# Fitting a minibinder to a strand edge and its neighbouring helices

An exposed β-strand beside a nonpolar helical surface poses a double chemical problem. Its backbone offers hydrogen bonds only to a well-aligned partner, while the adjacent side chains shed water only against a complementary shape. Such a site, bordered by charged residues, was the target here, on a putative glycosyl transferase domain protein from Chroococcales.

Target sequence: MPSKIQVLLASGRAIIASVPAAGTAARAIERSGGGLVVNPEDPEALATAILKLYKNPDLANILGEKGRQYAEENYAFEKTLDQYEKLFSQVIS

Starting minibinder, 89 residues: QHHGYHHFPIAFDPNAGDGPGIYEIDGDDEDDSEEARRLRRQINRAGKKLGKAVKKLAKDEDNKKLKKKALKFAKQFIKLNKKLAKALQ

Predicted complex (target, then binder):
């Protein structure tokens, strides 16, 4: 099953993620360029991020398209990449 | 399971008719308990209220009452997501 972040990136919509900055979800958003990360349990940061995307629809569209493109390039090939990565996963991990 | 604060990613839709679309992540409802399903419905309602509040705030950004209302719904959204994360443990 793809993770929730992978599904949201594929949706073509900008993401706002209330997640730890050092976590894997935050890194996926940073690598993809598909969203904004806010600190967990920070309602002001959450509301501010939503306001930012609402006031800047071009930015939201760019983030969403980057997320979708990243997901298509990296997650749409995961079945094939999983086969290759089984062979090489011991090197990376 | 080992993550006490699970991810609360929100899909934002800038083209939604009511303003920004705030959606809880699509979960696997078939495996959810009744409590988790109830919490997901509450989270979706809270997200819609938060999006509407931010839309109003965007029209009058210096309005302290509108900012306070947006913060109220953001707090509710976060609290419900914490309850869901605990219920899914």
């Amino acid at each position: 099953m793809p993770s929730k972040i992978q599904v949201l990136l594929a949706s073509g919509r900008a993401i706002i993620a209330s997640v730890p900055a050092a976590g894997t979800a935050a890194r996926a958003i940073e690598r993809s360029g598909g969203g904004l990360v806010v600190n967990p349990e920070d309602p002001e940061a959450l509301a501010t991020a939503i306001l930012k995307l609402y006031k800047n629809p071009d930015l939201a569209n760019i983030l969403g398209e980057k997320g979708r493109q990243y997901a298509e390039e990296n997650y749409a090939f995961e079945k094939t990449l999983d086969q290759y990565e089984k062979l090489f996963s011991q090197v990376i991990s | 399971q080992h993550h006490g604060y699970h991810h609360f990613p929100i899909a934002f839709d800038p083209n939604a008719g009511d303003g920004p679309g705030i959606y809880e992540i699509d979960g696997d409802d078939e495996d959810d308990s009744e409590e988790a399903r109830r919490l997901r419905r509450q989270i979706n309602r809270a997200g819609k209220k938060l999006g509407k509040a931010v839309k109003k705030l965007a029209k009058d950004e210096d309005n302290k009452k509108l900012k306070k209302k947006a913060l109220k719904f953001a707090k509710q959204f976060i609290k419900l997501n914490k309850k869901l994360a605990k219920a899914l443990q």

Every structure and outcome described here was computed, and none was confirmed by experiment.

Initially, the binder's first strand paired with target Ala14 and Ile16. Its first helix lay against target Ile50, Leu51 and Tyr54, and its second against target Glu41, Pro43 and Leu46. At each step, a script applied a set of swaps to the parent, the best design so far.

## 1. F12N and A74I

Modelling suggested that F12N with A74I severely hindered recognition of the target, and the parent was kept. On the binder's first strand, Phe12 had rested against target Ala14, Leu53, Tyr54 and Ala60, while Ala74 in its second helix met target Pro43. The variant could not be placed reliably. Polar asparagine may have failed to replace the ring, or isoleucine may have crowded the proline.

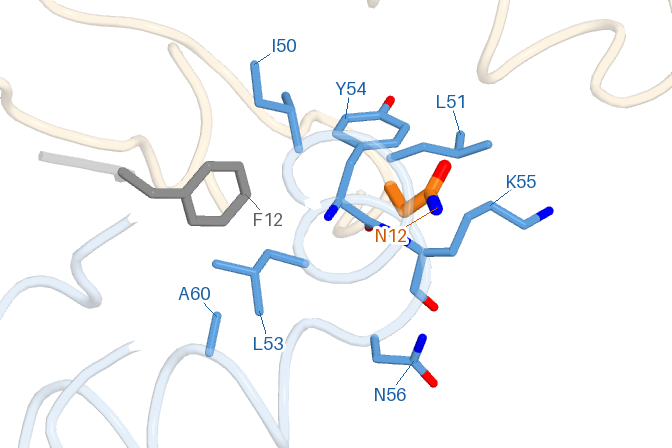
F12N, with the variant laid onto the parent's pose near target Leu53, Tyr54 and Ala60; the old side chain is gray, the new one orange and target residues blue. Each close-up shows one of several predicted models, with close polar atoms joined by dashes; only those that persist from model to model count as bonds in the text.

## 2. Y23I and G27T

For the binder carrying Y23I and G27T, predicted association was on par with the parent, which was retained. On the binder's second strand, Ile23 lay against target Arg13, which tyrosine had only grazed. Binder loop position 27 made no lasting contact either way. The closer packing brought no evident benefit.

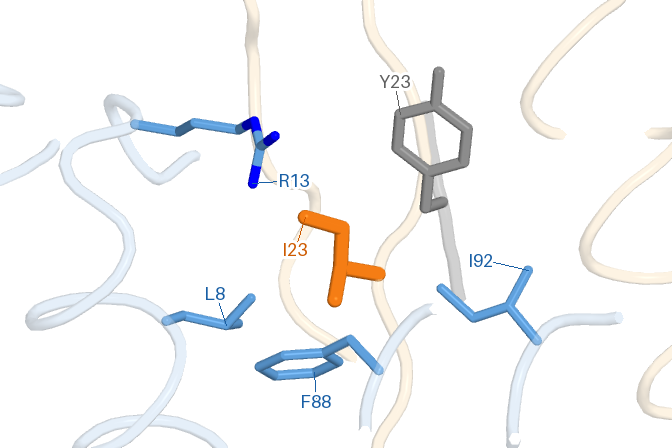
Y23I, with the parent laid onto the new pose near target Leu8, Arg13, Phe88 and Ile92.

## 3. P9M and I22L

In the variant with P9M and I22L, predicted recognition was better, and it became the parent. Binder Met9, on the first strand, met target Ile5, Leu8 and Ala17, just as proline had. On the second strand, binder Leu22 settled against target Ile50, which isoleucine had scarcely reached. Closer nonpolar packing or relief of proline's backbone constraint could explain the gain, but the swaps were not separated.

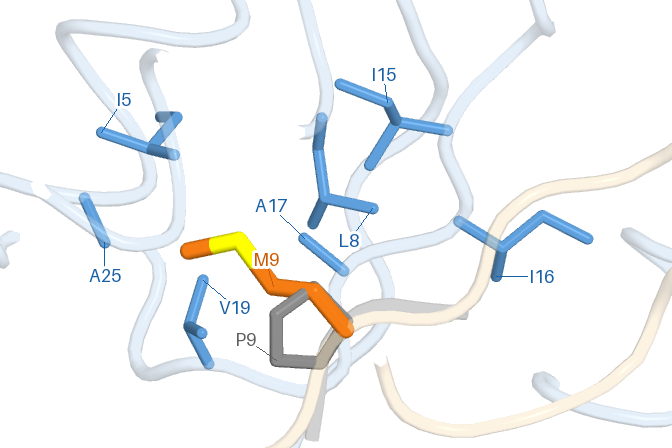
P9M among target Ile5, Leu8, Ile15 and Ala17.

## 4. I10L and F73Y

The variant with I10L and F73Y was predicted to bind about as strongly as the parent and was set aside. Binder Leu10 lost isoleucine's packing against target Ile16 but kept the backbone hydrogen bond to it, so the strands remained paired. Position 73, in the binder's second helix, had no stable target contact with either ring.

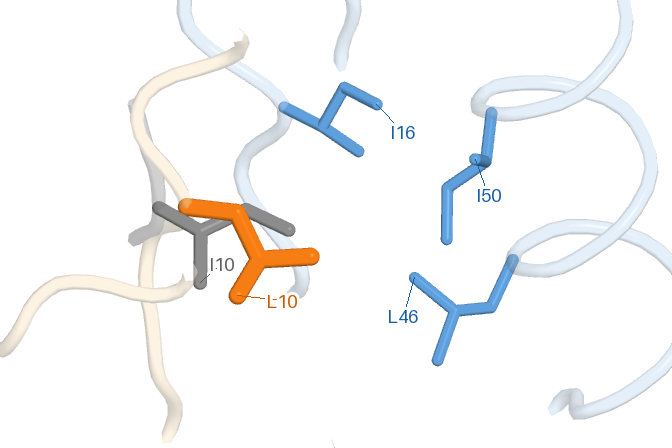
I10L beside target Ile16, Leu46 and Ile50.

## 5. A11Q, F12K and Y23Q

What A11Q, F12K and Y23Q did was reduce predicted binding sharply, so the parent stood. Binder Lys12 lost all of phenylalanine's contacts, and Gln23 held none. The pose shifted: binder Gln11 took over the backbone bond to target Ala14, and binder His7 replaced Phe8 opposite target Ser18. The strand had apparently slipped by one residue, perhaps because burying lysine's charge in a nonpolar pocket was too costly.

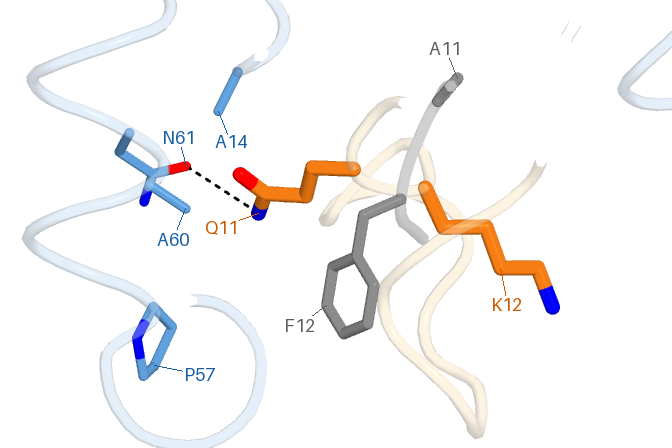
F12K and A11Q, with the parent laid onto the new pose near target Ala14, Pro57, Ala60 and Asn61.

## 6. I10L and G27P

Modelling suggested that I10L with G27P did not appreciably affect recognition, and neither was adopted. Binder Leu10 again kept only the backbone bond to target Ile16. Binder Pro27, like glycine before it, formed no persistent contact, so this loop seemed to tolerate a stiffer residue.

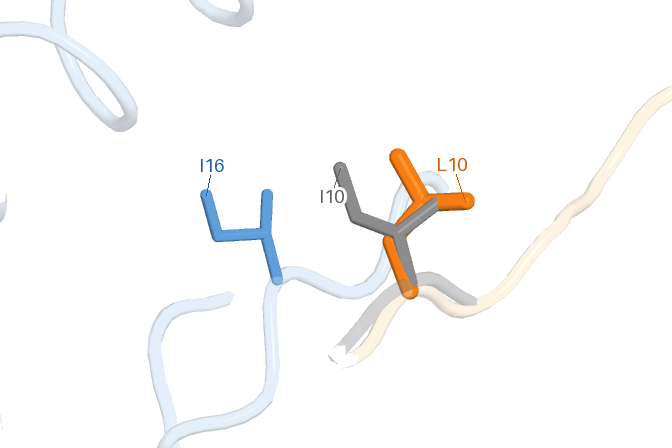
I10L next to target Ile16.

## 7. F12Y and I78L

With F12Y and I78L, predicted association was disfavored relative to the parent, which remained in place. Binder Tyr12 kept its backbone bond and still met target Leu53 and Tyr54, but no longer packed against target Ala14 or Ala60. In the binder's second helix, Leu78 and Lys82 lost their packing against target Glu41. The added hydroxyl may have fitted the pocket poorly, although the helix change could also have contributed.

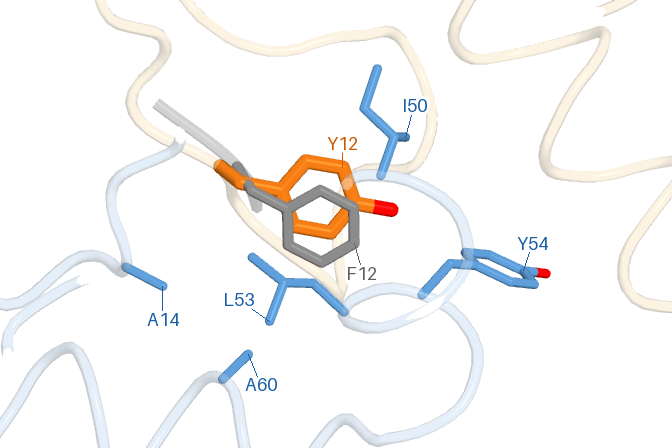
F12Y among target Ala14, Leu53, Tyr54 and Ala60.

## 8. A11E, D13S and L50G

In the variant with A11E, D13S and L50G, computed recognition was much poorer, and the swaps were discarded. On the binder's first strand, Glu11 gained a salt bridge to target Arg13, and Ser13 stayed against that arginine. In its first helix, however, Gly50 lost leucine's contacts with target Leu46 and Ile50. Glycine removes nonpolar surface and tends to destabilize helices, costs that plausibly outweighed the new charge pair.

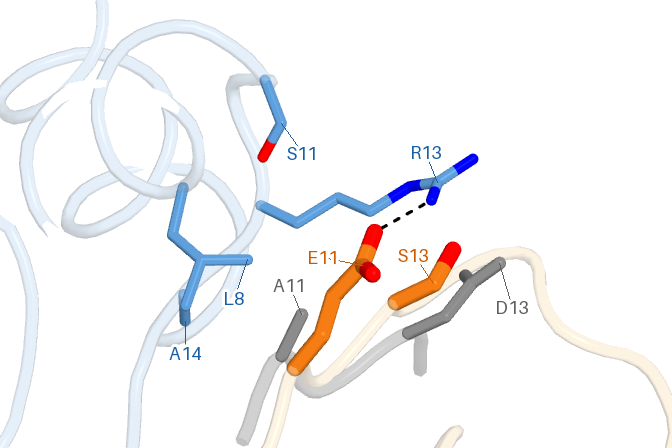
A11E and D13S near target Leu8, Ser11, Arg13 and Ala14.

## 9. H7N and L50E

The variant with H7N and L50E was predicted to bind far less strongly than the parent and was dropped. In the binder's opening loop, Asn7 kept contact with target Val19 but lost target Pro20. Binder Glu50 still reached target Ile50 but not Leu46. A carboxylate is costly to dehydrate against hydrocarbon, which made L50E the likelier cause.

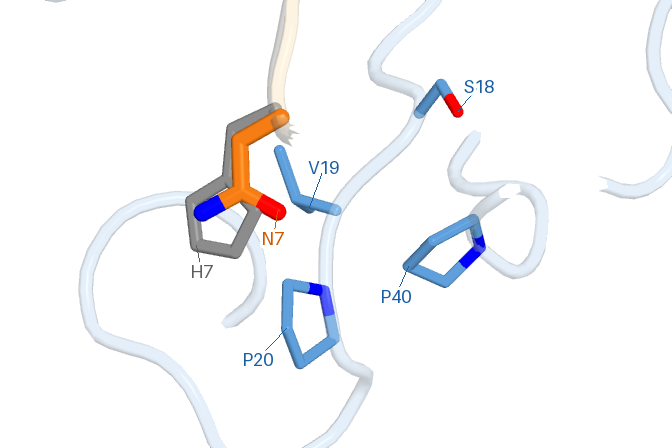
H7N beside target Ser18, Val19, Pro20 and Pro40.

## 10. F12W, L22V and A58M

The net effect of F12W, L22V and A58M was to reduce predicted binding, leaving the parent unchanged. Binder Trp12, like tyrosine, lost packing against target Ala14 and Ala60, and the shorter Val22 fell away from target Ile50. Binder Phe8 also lost its backbone bond to target Ser18. Met58, in the binder's first helix, engaged target Leu51, Tyr54 and Lys55 more fully than alanine, but apparently could not offset the disturbed strands.

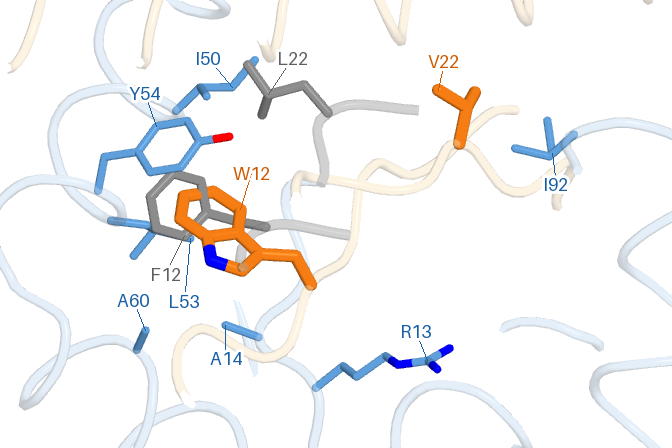
F12W and L22V near target Ala14, Ile50, Leu53, Tyr54 and Ala60.

## 11. H2N and I10L

Modelling suggested that H2N with I10L left recognition essentially unaffected, and the parent was kept. Binder position 2, near the chain's start, did not engage the target with either residue. Binder Leu10 once more gave up packing against target Ile16 while preserving the backbone bond, suggesting that this packing was dispensable.

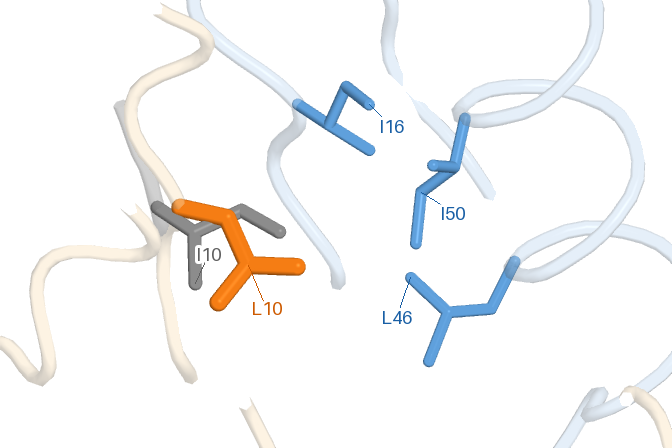
I10L with target Ile16, Leu46 and Ile50.

## 12. F8P and V54A

For the binder carrying F8P and V54A, modelled association roughly matched the parent, which was retained. Binder Pro8 lost contact with target Leu46 but kept the backbone bond to target Ser18, as proline can through its carbonyl. In the binder's first helix, Ala54 met target Tyr54 but no longer Ile50 or Leu51. New contacts, including binder Met9 with target Val19, may have compensated.

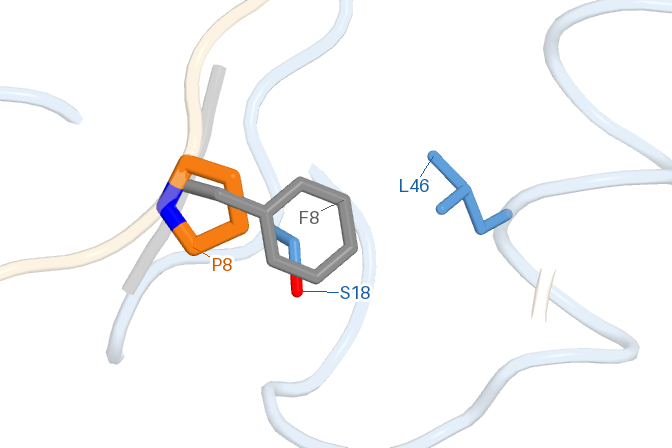
F8P beside target Ser18 and Leu46.

## 13. H6G and K67R

In the variant with H6G and K67R, predicted recognition was better, and both swaps were carried forward. Binder His6, in the opening loop, had only brushed target Ser18, Pro40 and Glu41, and glycine made no lasting contact. Neither did lysine or arginine at position 67 in the binder's second helix. The contacts did not explain the gain.

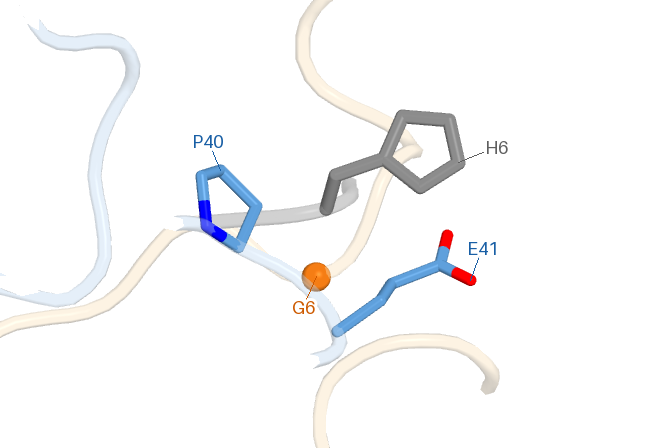
H6G near target Pro40 and Glu41.

## 14. D26Y and G51L

The variant with D26Y and G51L was expected to bind about as strongly as the parent and was not adopted. Binder Tyr26, in a loop, lay against target Ser89 and Val91, whereas aspartate had skimmed target Lys4. Leu51, in the binder's first helix, only grazed target Ile50. Losses elsewhere, including the packing of binder Phe12 against target Ala14, may have cancelled any gain.

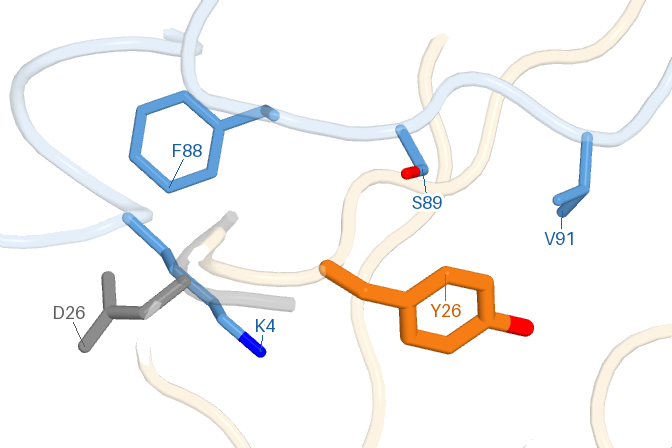
D26Y, with the parent laid onto the new pose near target Lys4, Phe88, Ser89 and Val91.

## 15. M9F, Y23M and V54L

Together, M9F, Y23M and V54L left predicted binding much as it was, and the parent stood. Binder Phe9 extended its reach to target Val19 and Ala25, and binder Leu54 to target Ala47. Binder Met23, however, lost tyrosine's contacts with target Phe88 and Ile92. Nonpolar packing seemed to have been redistributed without net benefit.

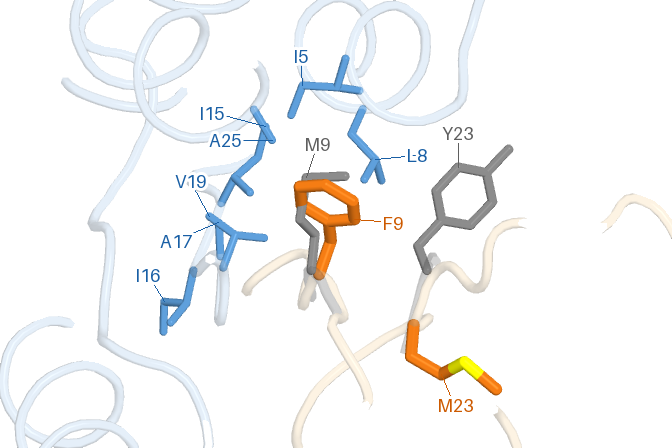
M9F and Y23M, with target Ile5, Leu8, Ala17, Val19 and Ala25.

## 16. D26L, L71I and K75R

Modelling suggested that D26L, L71I and K75R together enhanced recognition, and all were kept. In the binder's second helix, Ile71 still met target Pro43 and Glu44, and Arg75 still met that proline. Binder Leu26 lightly touched target Leu87. Elsewhere, binder Pro20 and Ala58 gained packing against target Tyr54, and binder Ala74 against target Leu46, while binder Ile10 lost target Ile50. A subtle reseating may explain the improvement, which could not be assigned to one swap.

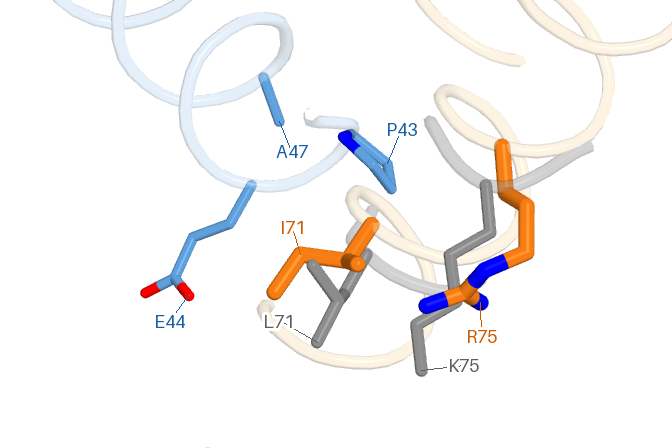
L71I and K75R beside target Pro43, Glu44 and Ala47.

## What the target wants from a binder

The best design emerged from step 16 and carried H6G, P9M, I22L, D26L, K67R, L71I and K75R. Its predicted binding was far better than that of the starting design, and its interface was modelled with confidence.

Final sequence: QHHGYGHFMIAFDPNAGDGPGLYEILGDDEDDSEEARRLRRQINRAGKKLGKAVKKLAKDEDNKKLRKKAIKFARQFIKLNKKLAKALQ

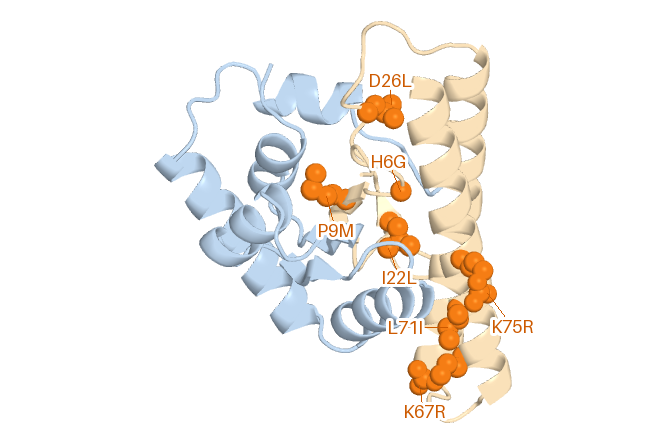
The final complex, with the target pale blue, the binder pale orange and side chains that differ from the start as orange spheres.

The predictions favored a binder strand paired through positions 8, 10 and 12 with the backbone of target Ser18, Ile16 and Ala14. Side chains at binder positions 8 to 10 allowed some nonpolar variation. Position 12 appeared to need phenylalanine, seated against target Leu53, Tyr54 and Ala60: variants with larger rings fared worse, and those with asparagine or lysine far worse.

Around target Ile50, the predictions favored leucine at binder positions 22 and 50. Nonpolar residues at binder positions 71, 74 and 78 covered target Pro43 and Leu46. Binder Asp13, Glu61 and Lys82 formed salt bridges with target Arg13, Lys55 and Glu41, respectively, although their value was not isolated.

The changes to avoid appeared to be replacing binder Phe12, placing glycine or a negative charge at binder position 50, and possibly shortening binder Leu22. Because swaps always came in groups, these preferences remain inferences. Added contacts often brought no predicted gain, and every improved design preserved the paired strand and the nonpolar anchors beside it.